# Exploring a minibinder interface with an AefR-like repressor

The target was the C-terminal region of an AefR-like transcriptional repressor from Methylobacterium.

Target sequence: MLDKLSRFLLACSQDPGSATLTHYIVAQALQFPNLARLAYEEGWLGGVRAVAPLLEVMAARGQIAVDDVEIAADLFLNLVPGRSSKQALYGIQGDPEAQEKRCRAAVALFLAGVRPQRQGRPRRAGVPSQAEPT

Starting binder sequence: MSDISDLSDLSPSYLRAILRVAGGPHGAVVFYLLPNLDPEDIEAAKLAREDPEKAFKAILEKFKKQ

The two are predicted to dock like this:
């Protein structure tokens, strides 16, 4: 599920027409605040709202564990395109093999972060002794 | 059927689809996850990717008349 979605997001991050349109809208945002608000609602929050129900279903099935599905969806949508979106906005051709490698790493990092954890064993941040061998 | 190249009367569906394209992957994912979209939304998204300057001018004209 998330693997197929990540490939779609990577492909979208590389669309030059989309990047050009993004550039034009952002450049006018301060002069036309109603346009900016609607563009943010449809072009950013719309995606978060579309992904969040998918993550909610996955959580209900025990496939992931997240505290806030909207935050998780937002993080996923930012993490997967990553540098590839920035490259497209600058008109820079990235190395396709590196873009794919970063996309796979982003999905792996996200899944590690949302992995279901055992009840009654809370994880403490910044305690490296939990990584010691057992 | 409305033609986005005749930008004199931009429908709400065309406006929404163009703004989703302008959101990059965040906006495009709506088209991927919601396959029951109107055919007008799909056509508008295609035209916006093919001619982003024309799509932008149509949106800007709509907001300049406010």
């Amino acid at each position: 599920m998330l693997d197929k979605l990540s490939r779609f997001l990577l492909a979208c991050s590389q669309d030059p027409g989309s990047a050009t349109l993004t550039h034009y809208i952002v450049a006018q945002a301060l002069q036309f605040p109603n346009l900016a608000r609607l563009a943010y609602e449809e072009g950013w929050l719309g995606g978060v709202r579309a992904v969040a129900p998918l993550l909610e279903v996955m959580a209900a099935r025990g496939q992931i564990a997240v505290d806030d599905v909207e935050i998780a969806a937002d993080l996923f949508l930012n993490l997967v395109p990553g540098r590839s979106s920035k490259q497209a906005l600058y008109g820079i051709q990235g190395d396709p093999e590196a873009q794919e490698k970063r996309c796979r790493a982003a999905v792996a990092l996200f899944l590690a972060g949302v992995r279901p954890q055992r009840q009654g064993r809370p994880r403490r941040a910044g305690v490296p002794s939990q990584a010691e061998p057992t | 059927m409305s033609d986005i190249s005749d930008l004199s009367d931009l429908s709400p569906s065309y406006l929404r689809a163009i703004l989703r394209v302008a959101g990059g992957p965040h906006g495009a994912v709506v088209f991927y996850l919601l396959p029951n979209l109107d055919p007008e939304d799909i056509e508008a998204a295609k035209l916006a990717r093919e001619d982003p300057e024309k799509a932008f001018k149509a949106i800007l004209e709509k907001f300049k008349k406010q």

All structures and effects on binding described here were computed predictions, and none was measured in a laboratory.

## Helix 2 and its surroundings

The first mutant changed the starting binder by L19A, H26Y, A55T and F63I, and predicted binding was impaired. In helix 2, Y26 kept the histidine's packing against target W44, L77 and N78, but the backbone hydrogen bond to target G47 disappeared. In helix 1, the shorter A19 no longer reached target A39. In helix 4, I63 exchanged target N34 for target F32, while T55 only grazed the target, as the alanine had. No single substitution could be blamed, and the starting design remained the current lead.

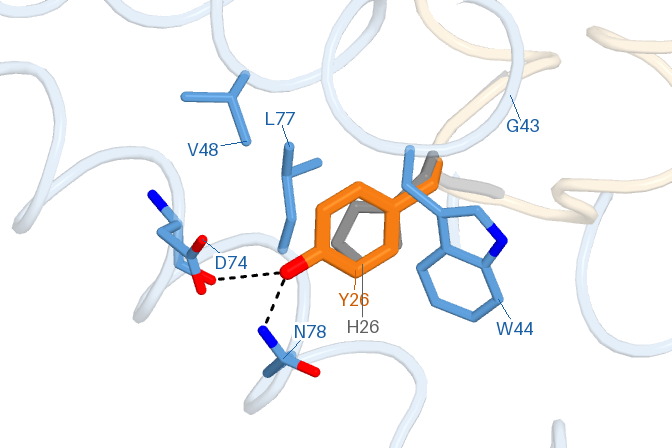
H26Y, with the old side chain in gray, the new one in orange, and target G43, W44, V48, D74, L77 and N78 in blue. Each close-up shows one of several predicted models, with close polar atoms joined by dashes; the text goes by what most predictions agree on, which may be fewer bonds.

The L47I mutant was predicted to perform on par with the current lead and was not kept. Neither residue made a lasting target contact from this position in helix 3, so exchanging two similar hydrophobic side chains plausibly mattered little.

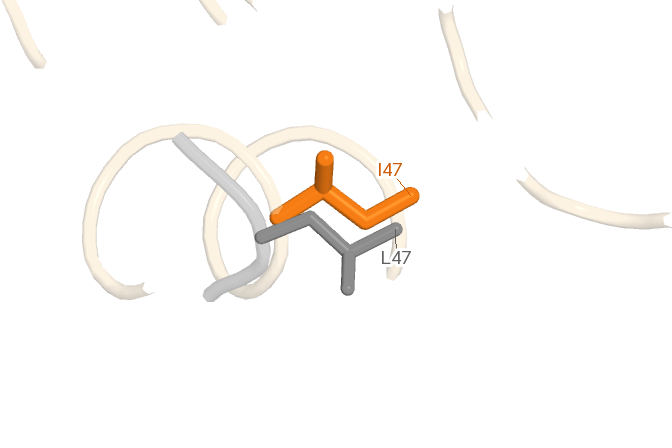
L47I, with no target residue close enough to be drawn.

Computed affinity following A28I was unchanged. Isoleucine lay against target F8 and C12, just as alanine had. Nearby, binder A22 gained contact with target I25 and binder P25 lost target L9. The site apparently accepted extra hydrophobic bulk without rewarding it, and A28 stayed.

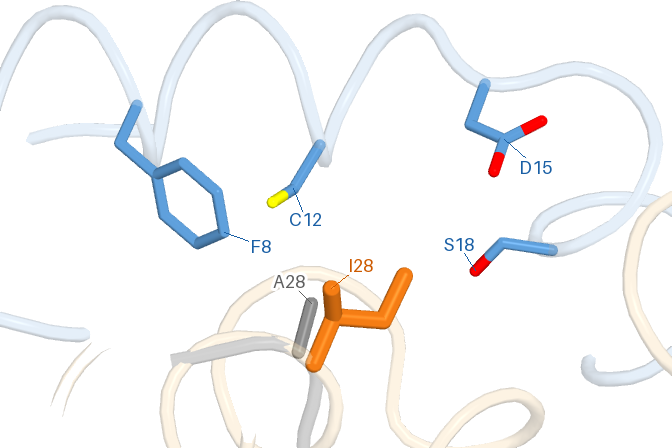
A28I beside target F8, C12, D15 and S18.

Combining L19A, R20N, P25E and F56P severely impaired predicted binding. The mutant could not be placed reliably on the target, so only the old contacts offered clues. Binder R20 had formed a salt bridge with target E42, binder P25 had nestled among target L9, C12, S13 and P81, and binder F56 had covered target Y24, I25 and Q28. Losing the charge pair, putting a carboxylate in a largely nonpolar site, or interrupting helix 4 with proline could each have hurt, as could shortening binder L19.

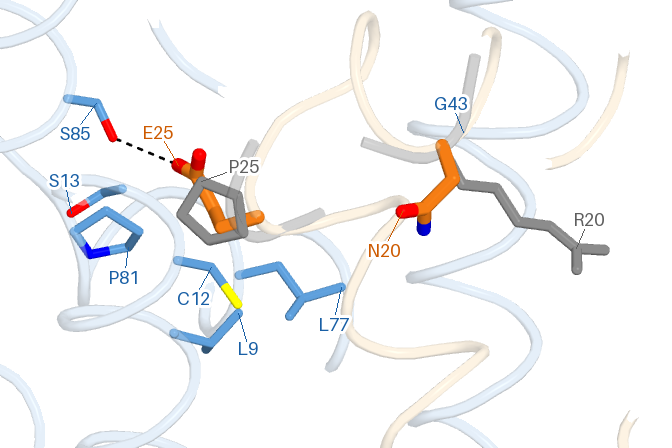
P25E and R20N with target L9, C12, S13, G43, L77, P81 and S85.

The D38P mutant performed better in the prediction and became the current lead. Neither residue at this loop position held a steady contact with the target. Elsewhere, binder A22 picked up target I25 and binder R16 let go of target E42, which did not clearly explain the gain. Proline restricts backbone motion, so it may have steadied the loop after helix 2.

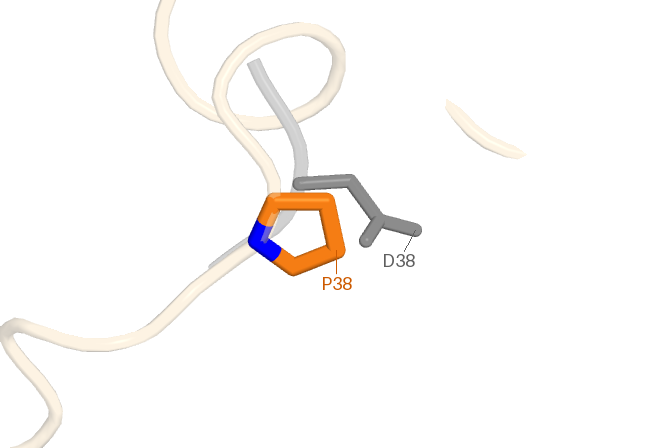
D38P, with no target residue near enough to show.

## The outer contacts of helices 2 and 4

Modelled affinity following Y32W, L33I, P52S and A55S was far lower. W32 added target K4 to the tyrosine's contacts with target L5 and F8, and I33 still met target A50 and V51. The lost contacts were in helix 4, where S52 no longer reached target G17 and S55 gave up target L21. Two polar serines may have suited that hydrophobic patch poorly, although their effect was not separated from that of the helix 2 substitutions.

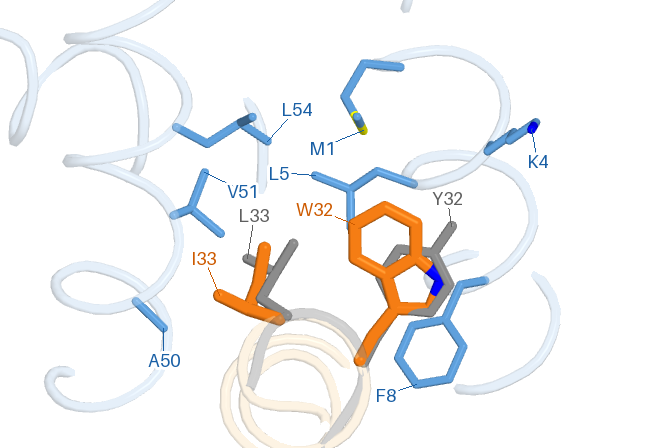
Y32W and L33I near target K4, L5, F8, A50 and V51.

With G24A, Y32T, F63T and Q66T, predicted binding suffered. T32 kept target F8 but lost target L5, and T63 retained only target L35, where phenylalanine had also reached target N34 and L38. Binder positions 24 and 66 still only brushed the surface, but binder V21 lost its backbone hydrogen bond to target S18. Reduced packing or a disturbed loop could have accounted for the decline.

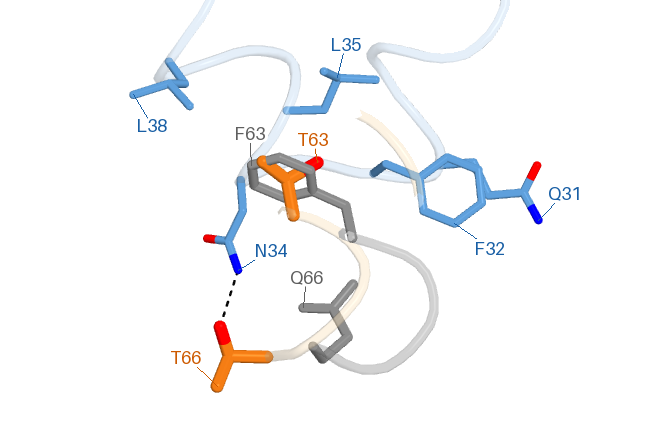
F63T and Q66T with target Q31, F32, N34, L35 and L38.

The mutant carrying Y14A, Y32A, L47I and I59V was predicted to outperform the current lead, and all four substitutions were carried forward with D38P. A32 touched target F8 without reaching target L5, V59 stayed against target L35, and binder positions 14 and 47 had no stable contacts before or after. In helix 1, binder L15 and R16 regained target L38 and E42, respectively, while other packing was lost. These exchanges left the source of the gain unclear, but an aromatic ring at binder position 32 was evidently dispensable.

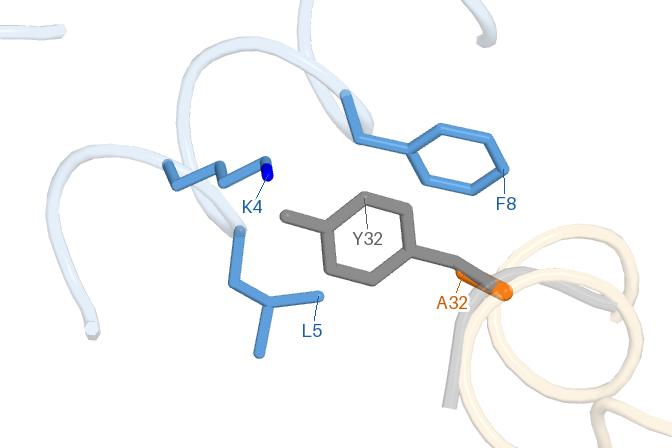
Y32A beside target K4, L5 and F8.

After R16K, A48P, R49E and F56I, expected affinity fell sharply, and no dependable bound arrangement emerged. Binder R49 had rested against target D15, so glutamate might have introduced repulsion, while P48 might have distorted helix 3. Isoleucine also lacked the broad ring that binder F56 had laid across target Y24, I25 and Q28. K16 at least preserved the positive charge that had sat beside target E42.

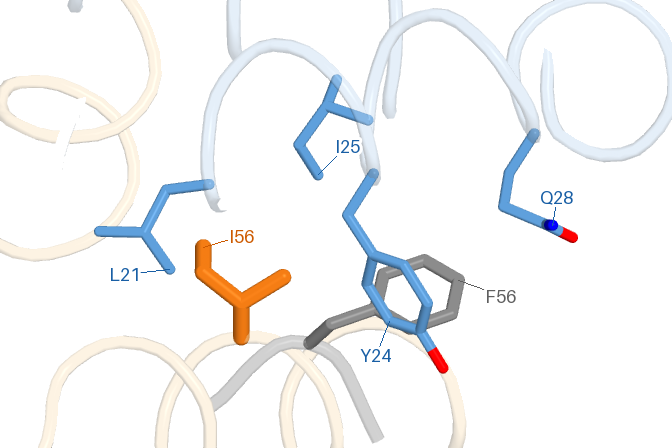
F56I with target L21, Y24, I25 and Q28.

Changing the binder by F31L had no net effect on predicted binding, and the current lead stood. Neither side chain engaged the target steadily. The backbone hydrogen bond between binder H26 and target G47 vanished, as did the contact between binder L33 and target V51, suggesting that neither was essential.

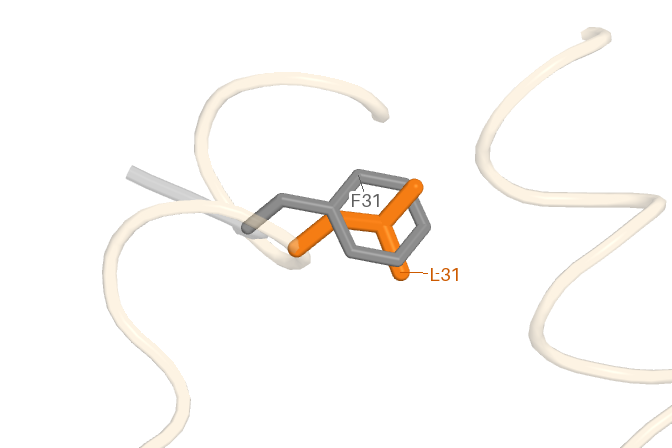
F31L, with no target residue within drawing distance.

The mutant with A22G, F31L, L33F and L34D did better in the prediction and became the current lead. G22 gave up packing against target L21 and I25 but kept the hydrogen bond to target T22, which needed only its backbone. F33 held target A50 without target V51, and binder positions 31 and 34 still lacked steady contacts. Binder F56 gained target L21, while binder V29 gained target F8 and lost target L9 and G47. Repacking may have helped, as may replacing a hydrophobic loop residue with aspartate. Only F31L had been tested alone, and it had been neutral.

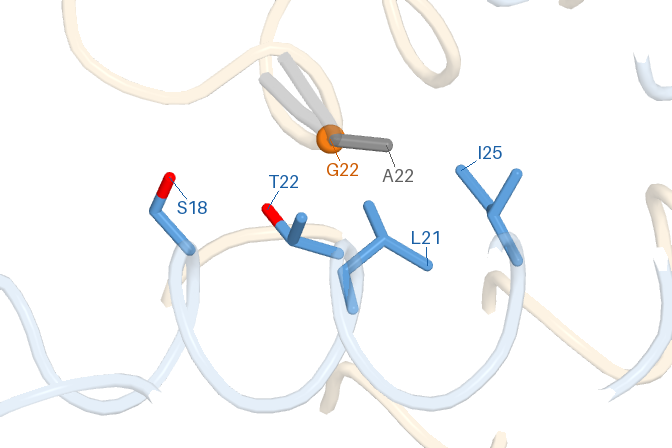
A22G among target S18, L21, T22 and I25.

## Helix 1, the following turn and the face of helix 4

Predicted affinity following I18N, G24L, F33H and F56W was much lower. Where glycine had only skimmed the target, L24 pressed against target C12, S13 and S18. Its neighbour P25 lost target L9 and C12, and binder V21 lost its hydrogen bond to target S18, suggesting that the added bulk displaced the turn. H33 also lost target A50 and W56 lost target L21, while N18 remained marginal, so the damage may have had several sources.

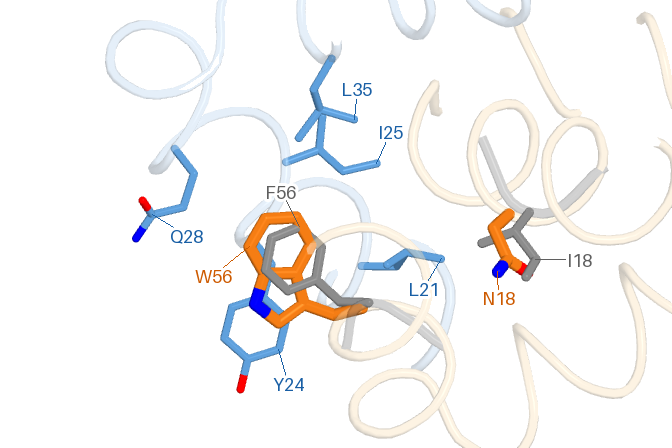
F56W and I18N with target L21, Y24, I25, Q28 and L35.

The binder next received R16M, R20A, G27N and V29S, and modelled binding was greatly impaired. M16 and A20 still touched target E42, but neither could pair with its charge, and the salt bridge was gone. N27 lost the glycine's backbone hydrogen bond to target G43, and S29 lost the valine's contact with target F8. Binder P25 also left most of its partners. Glycine lets helices approach closely, so a side chain at position 27 may have pushed helix 2 out of place.

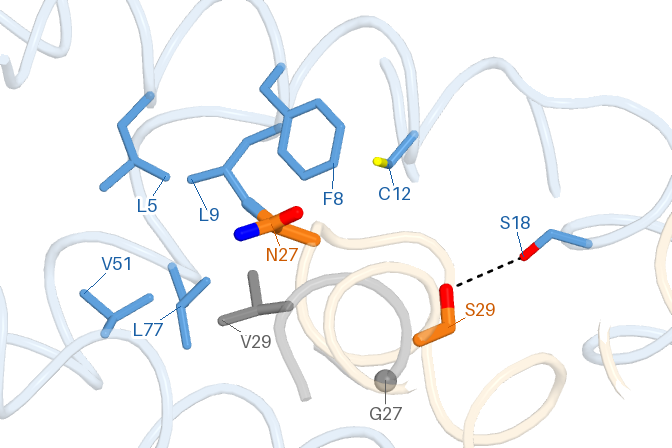
V29S and G27N, with the old binder laid onto the new pose, near target L5, F8, L9, C12, S18, V51 and L77.

The E53A mutant was computed to match the current lead and was not adopted. Alanine lay against target Y24 just as glutamate had, which suggested that this contact needed neither the charge nor the length of the original side chain.

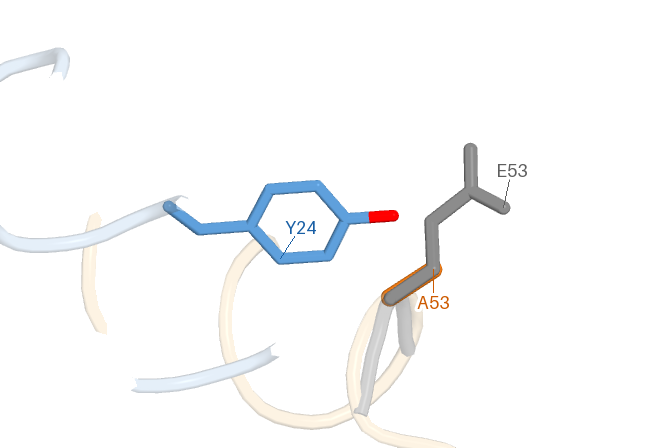
E53A next to target Y24.

Expected affinity after R20Y, G24R, F56Y and L60Y dropped steeply. R24 made new hydrogen bonds to target S18 and the backbone of target S13, but binder V21 and P25 lost the same contacts as with G24L. Y20 touched target E42 without a salt bridge, Y56 lost target L21 and L35, and Y60 simply kept target F32. The new hydrogen bonds apparently could not make up for the interactions given up.

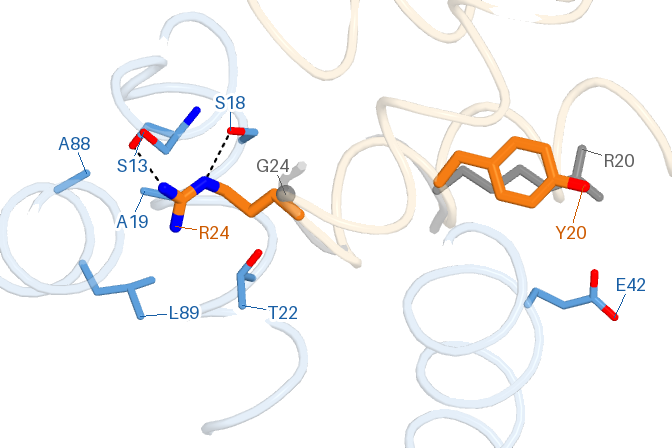
G24R and R20Y with target S13, S18, A19, T22, E42, A88 and L89.

Introducing R20E, A28V, E53T and F56L brought a large loss in predicted binding. E20 put a negative charge beside target E42, probably turning attraction into repulsion. L56 retained only target Y24 from the broad patch that phenylalanine had covered. V28 kept target F8 and C12, and T53 drew back from target Y24. Because positions 28 and 53 had tolerated other single substitutions, R20E and F56L were the likelier causes.

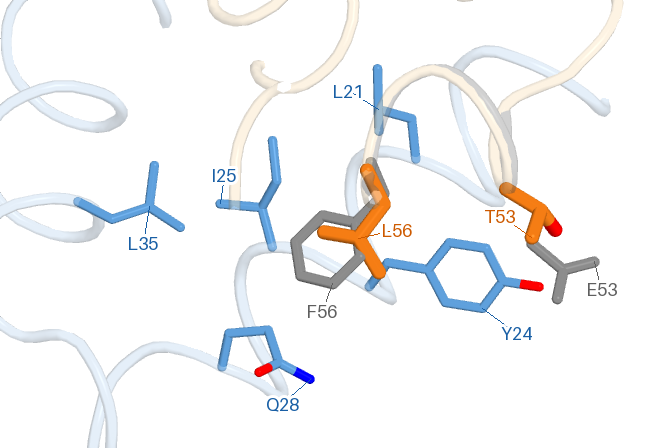
F56L and E53T with target L21, Y24, I25, Q28 and L35.

## The whole interface

The best design overall carried Y14A, A22G, F31L, Y32A, L33F, L34D, D38P, L47I and I59V. It was predicted to bind far better than the starting design, with a confidently modelled interface.

Final binder sequence: MSDISDLSDLSPSALRAILRVGGGPHGAVVLAFDPNLPPEDIEAAKIAREDPEKAFKAVLEKFKKQ

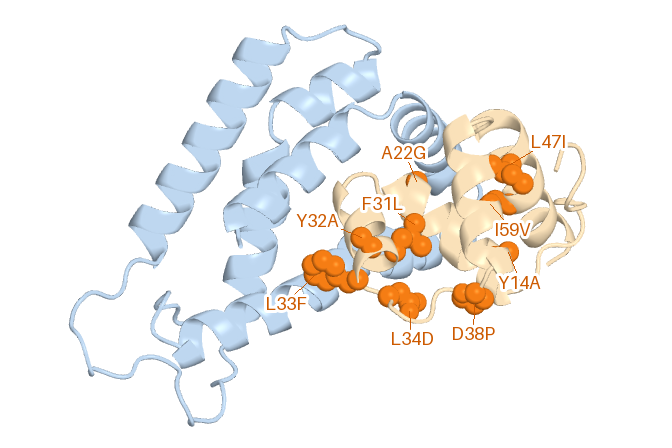
The final complex, with the target in pale blue, the binder in pale orange and the side chains that differ from the start as orange spheres.

The predictions favored a binder with arginine at position 20 to pair with target E42, and phenylalanine at 56 to span target L21, Y24, I25, Q28 and L35. Every mutant that replaced either fared far worse, even with another aromatic at 56, although other substitutions always came along. They also favored a compact turn into helix 2, with binder G24 leaving room, P25 seated against target L9, C12, S13 and P81, H26 against target W44 and L77, and G27 bonded to the backbone of target G43. Hydrophobic binder residues L15, L19, L60 and F63 covered the target patch around F32, L35, L38 and A39.

Binder positions 28, 31, 47 and 53 tolerated the single substitutions tried, alanine sufficed at 32, and proline at 38 helped without a steady target contact. The predictions argued against negative charge facing target E42, side chains at binder positions 24 and 27, polar residues in place of hydrophobic packing, and new prolines within helices.